Q: What chemical problem does this site on a putative pterin-4-alpha-carbinolamine dehydratase from the Patescibacteria group pose for a nanobody?

A: Hydrophobic side chains lie beside glutamates and exposed backbone, so a binder must cover a greasy surface while satisfying the polar groups around it. All structures and outcomes here are computed, with binding judged from modelled interfaces rather than measured.

Q: These are the sequences, each numbered sequentially rather than by an antibody scheme.

Target: MKIHLTDKKCVACEGGIPPLTPDEIAVFQPQVSEWIVSKDGLSISRELTFKDFKEAVSFLNEVANVAEEEGHHPDINLHAFRKVSITLSTHAISGLSENDFIVAAKIDQLV

Starting nanobody: EVKLVESGGGLVQPGGSLRLSCAASGSKKRFFIMGWYRQTPGKQRDLVADILRSGTPTYGDSVKGRFTISRDNTKNTVYLQMNSLKPEDTAVYYCYGRGYAEPGYWGQGTQVTVSS

How do they meet?

A: In the binder's CDR3, Y100 rests against target F50, S58, F59, E62 and L110. Its backbone hydrogen-bonds to target L110 and V111, and that of A101 to V111. Binder R98 forms a salt bridge with target E55. In CDR1, F32 lies against target E55, K28 pairs with target D7, and R30 contacts target L110 while bonding backbone to backbone with Q109. Each variant is compared with its parent, the best design so far.

Q: What do the binder substitutions G99D and A101V do?

A: They bring a large predicted loss, with no reliable pose. In the parent, G99 only grazes target L110 and V111, while A101 lies against V111. Larger side chains may crowd this CDR3 turn, though either could be responsible.

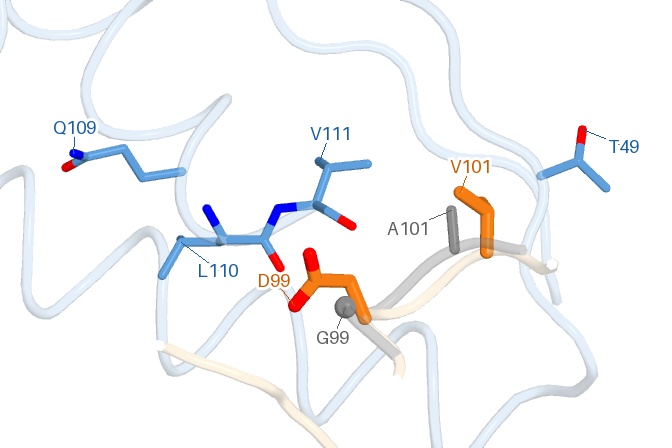
G99D and A101V near target L110 and V111, with old side chains gray, new ones orange and target residues blue. Here and below, any dashes link polar atoms that lie close in one sampled model; the description keeps to bonds found in a majority of the models.

Q: And F32Y with Y100L?

A: This is expected to be a much weaker binder, and its placement is uncertain. Leucine keeps position 100 hydrophobic but lacks the broad ring that spans target F50, F59 and L110. The new hydroxyl at 32 cannot be judged separately.

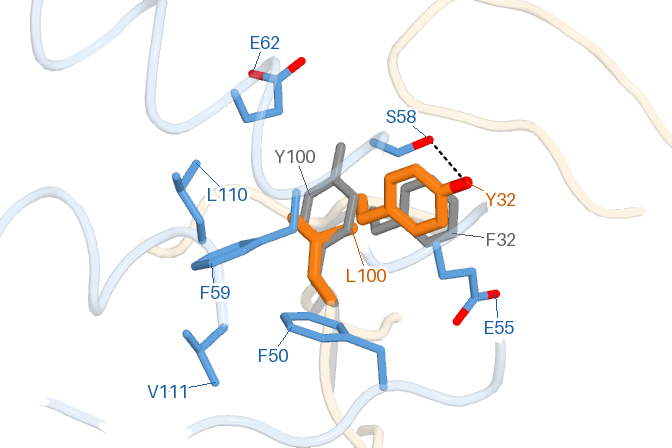
Y100L and F32Y with target F50, E55, F59 and L110.

Q: How about F32W, R53Q and Y100D?

A: The predicted loss is large, and no dependable pose emerges. Aspartate would put a negative charge among hydrophobic residues and beside target E62. The variant also enlarges the ring at 32 and neutralizes R53, a CDR2 residue that brushes E62.

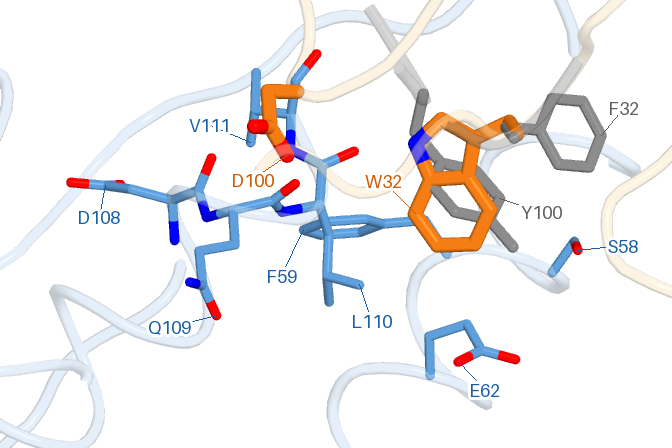
Y100D and F32W, laid onto the parent's pose, with target F59, E62 and L110.

Q: What follows from R30E, R98H and G99W?

A: A much weaker binder is expected, with no settled position. Histidine is short and mostly neutral, a poor replacement in the salt bridge to target E55. Reversed charge at 30 and bulk at 99 may also contribute.

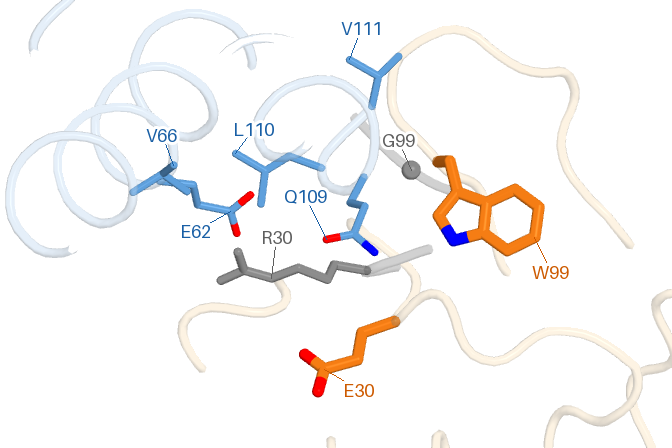
R30E and G99W near target E62, Q109, L110 and V111.

Q: What about R30Y, I33L and R98L?

A: They give a large predicted loss and no trustworthy pose. Leucine cannot pair with target E55, a plausible cause. Tyrosine also alters the residue lying on target L110, whereas binder I33 has no lasting contact to lose.

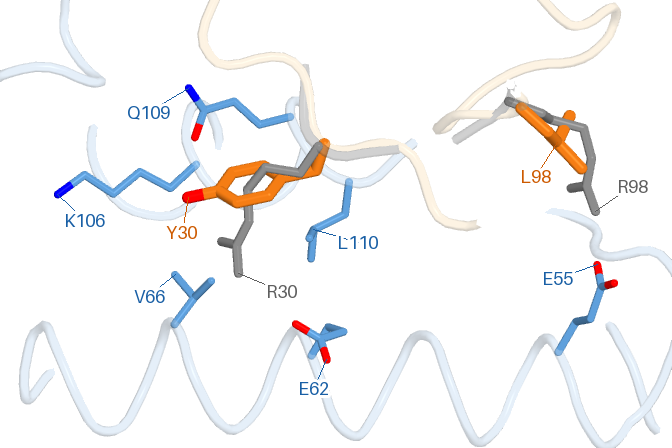
R30Y and R98L, overlaid on the parent's pose, with target E55, Q109 and L110.

Q: And K29Y with Y100K?

A: The variant is expected to bind far more weakly, and it finds no convincing placement. Binder K29 only skims the target, so suspicion falls on position 100. Lysine might reach target E62, but a flexible, charged chain is ill suited to covering F50 and F59.

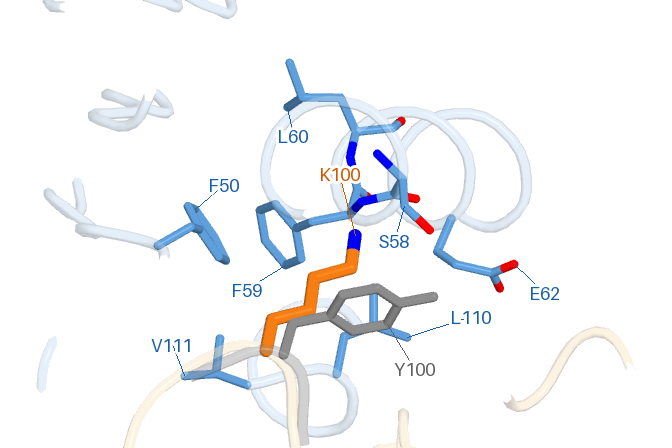
Y100K, laid onto the parent's pose, among target F50, F59, E62 and L110.

Q: How do R98K and G99R fare?

A: The result is a large predicted loss, with the pose unresolved. Lysine retains the charge facing target E55 but lacks arginine's reach and forked hydrogen bonding. Equally, the trouble could be replacing the small, flexible glycine.

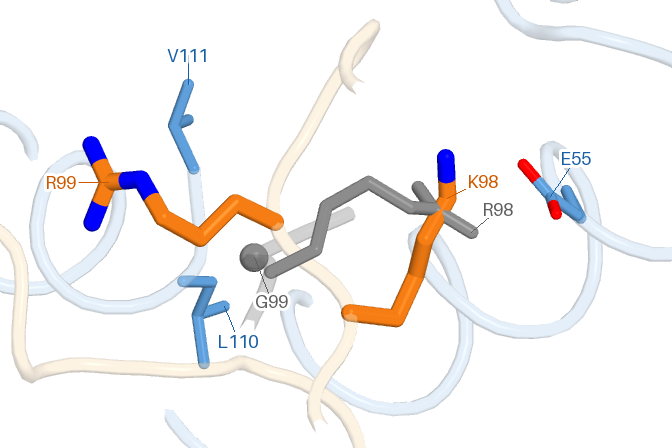
G99R and R98K with target E55, L110 and V111.

Q: What do R30I and F32Y do?

A: They bring a predicted gain, and this variant becomes the parent. I30 keeps the backbone bond to target Q109 and now nestles against Q109 as well as L110, which may suit a compact hydrophobic side chain. Y32 still lies on target E55, and binder K29 gains a hydrogen bond to the backbone of target V111. The credit cannot be divided, but F32Y evidently need not cause a loss, which makes Y100L the likelier culprit earlier.

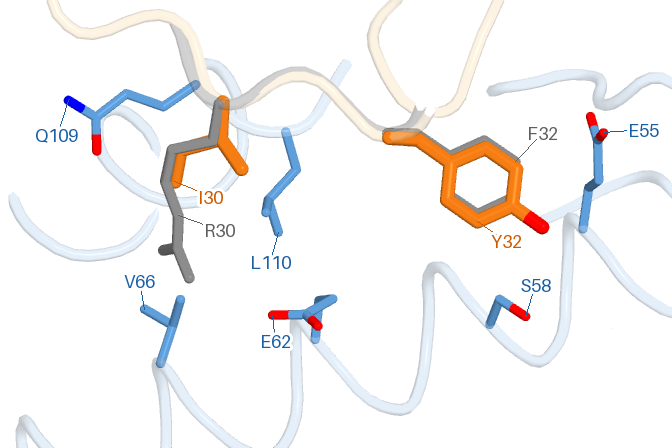
R30I and F32Y with target E55, Q109 and L110.

Q: From that parent, what about S27R, G99R and Y100F?

A: A weaker binder is expected. F100 loses the hydrogen bond that Y100 makes to target E62 in this parent, though it adds contact with F50 and E55. R27 finds no steady partner, and R99 merely brushes the target. Despite some new packing elsewhere, CDR1 loses its links to target D7 and V111 and its backbone bond to Q109, perhaps because R99 disturbs the neighbouring loop.

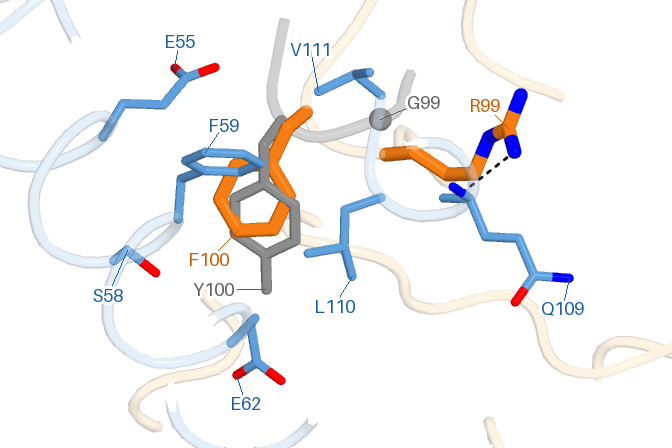
Y100F and G99R with target E55, F59, E62, Q109 and L110.

Q: And K28S with Y100F?

A: Predicted binding is about the same, so the parent stays. S28 gives up the salt bridge to target D7 and a bond to T6, but hydrogen-bonds to Q109. F100 drops the bond to target E62 and picks up F50. Either those lost polar contacts matter little or the new ones compensate.

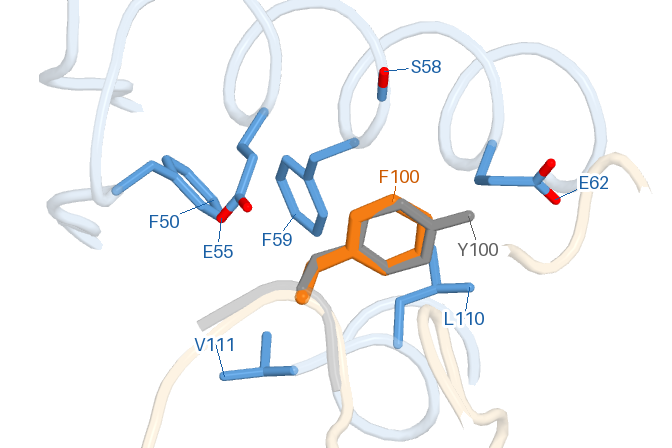
Y100F among target F50, S58, F59, E62 and L110.

Q: What happens with I30S, I33V and G99D?

A: There is a predicted loss, and the pose shifts. S30 holds neither target Q109 nor L110, while V33 remains out of steady contact. D99 leans on target V111, but binder Y100 slips off S58 and E62, and the D7 salt bridge goes. Lost hydrophobic bulk at 30 and crowding at 99 are both plausible causes.

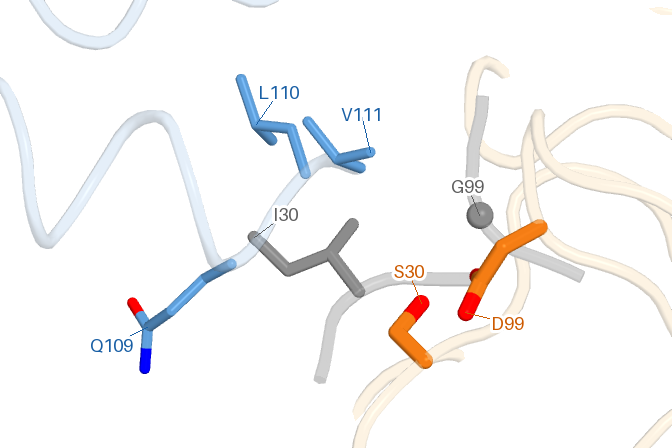
I30S and G99D near target Q109, L110 and V111.

Q: What about R98W and Y100F?

A: This variant is expected to be a far weaker binder, without a reliable pose. Since F100 is tolerated alongside K28S, the likely cause is tryptophan, which is bulky and cannot form the salt bridge with target E55.

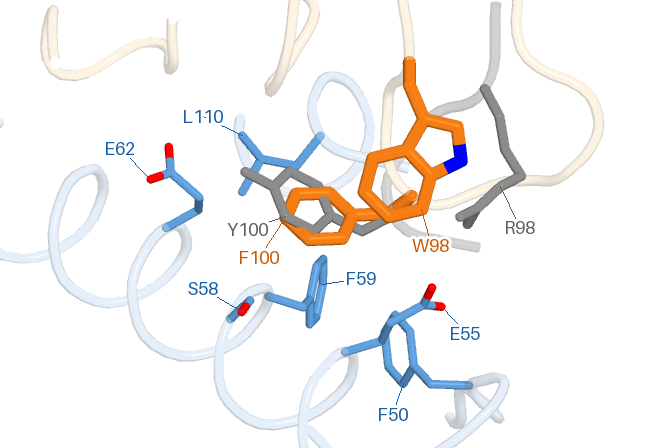
Y100F and R98W with target F50, E55, F59 and L110.

Q: And K28G with Y100F?

A: The prediction is essentially unchanged. G28 only grazes target Q109, while F100 keeps the ring's packing and the backbone bond to target L110. With little to compensate, this suggests that the lysine's salt bridge and the tyrosine's hydroxyl are both dispensable.

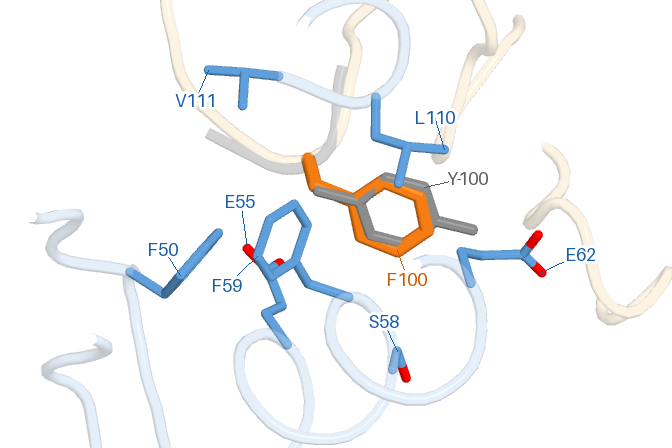
Y100F beside target S58, F59, E62 and L110.

Q: How do I30M and Y32Q fare?

A: They produce a large predicted loss and no dependable placement. Methionine is hydrophobic but longer and floppier than the isoleucine on target Q109 and L110, and glutamine removes the ring lying on target E55. Either could undermine the fit of CDR1.

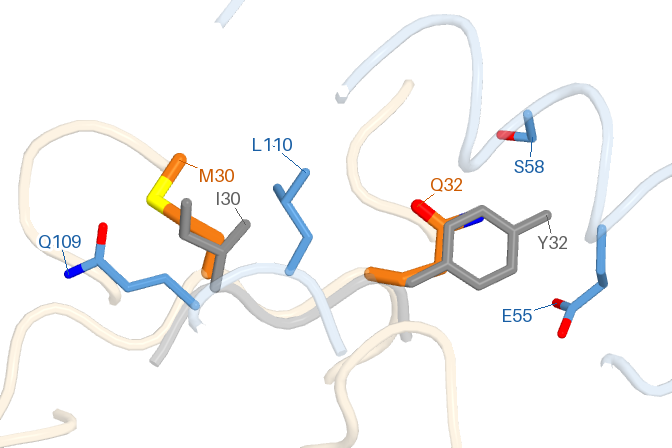
I30M and Y32Q with target E55, Q109 and L110.

Q: What do S27R, Y100F and E102S do?

A: A much stronger binder is expected, and it becomes the parent. S102 settles against target V111, where E102 had no steady contact, and F100 adds target F50. Binder A101 trades its backbone bond with target V111 for one with E55, and binder R53 packs against target E62. The D7 salt bridge and I30's packing on Q109 are lost.

The other two substitutions also appear in a predicted loss alongside G99R, which points to E102S, to keeping G99, or to both. Removing a negative charge may help near this acidic surface. R27 has no steady contact but could contribute through its charge.

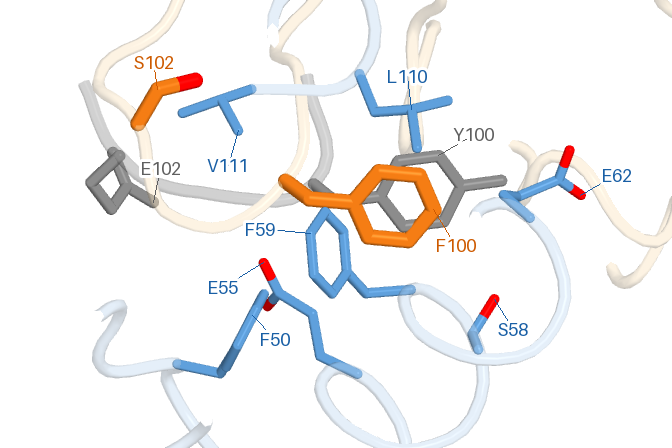
Y100F and E102S with target F50, E55, F59, L110 and V111.

Q: From there, what about G99S, F100Y and A101P?

A: The predicted loss is large, and the pose moves. Y100 keeps the ring contacts and adds hydrogen bonds to target S58, while S99 makes only glancing contact. P101 still touches target F50, but proline has no backbone NH, and the bond to E55 disappears. Binder I30 also loses target Q109 and L110. Because earlier parents accommodate tyrosine, a reshaped turn at 99 or 101 seems the likelier cause.

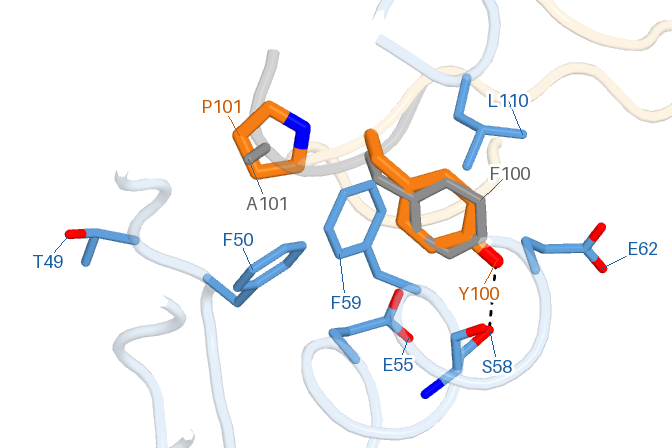
F100Y and A101P with target F50, E55, S58 and L110.

Q: Which design comes out best overall?

A: It is the one carrying S27R, R30I, F32Y, Y100F and E102S. It has a confidently modelled interface and is expected to be a much stronger binder than the starting nanobody.

Final sequence: EVKLVESGGGLVQPGGSLRLSCAASGRKKIFYIMGWYRQTPGKQRDLVADILRSGTPTYGDSVKGRFTISRDNTKNTVYLQMNSLKPEDTAVYYCYGRGFASPGYWGQGTQVTVSS

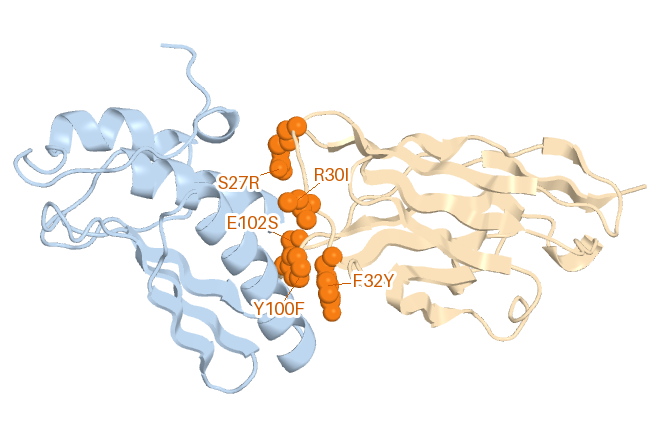
The final complex, with the target pale blue, the binder pale orange and side chains that differ from the start as orange spheres.

Q: What does this target want from a binder?

A: The predictions favor phenylalanine or tyrosine at binder position 100, covering target F50, S58, F59, E62 and L110, and arginine at 98, paired with target E55. Around them they favor glycine at 99, alanine at 101 and a small, neutral serine at 102 against target V111. In CDR1, they favor isoleucine at 30, on target L110 and backbone-bonded to Q109, and an aromatic ring at 32 over target E55 and S58. Binder R53 adds a salt bridge to target E62, while K28 appears optional.

They disfavor non-aromatic residues at 100, replacing R98 or G99, and valine or proline at 101. Every variant combines substitutions, so these preferences are inferred from recurring patterns rather than isolated effects.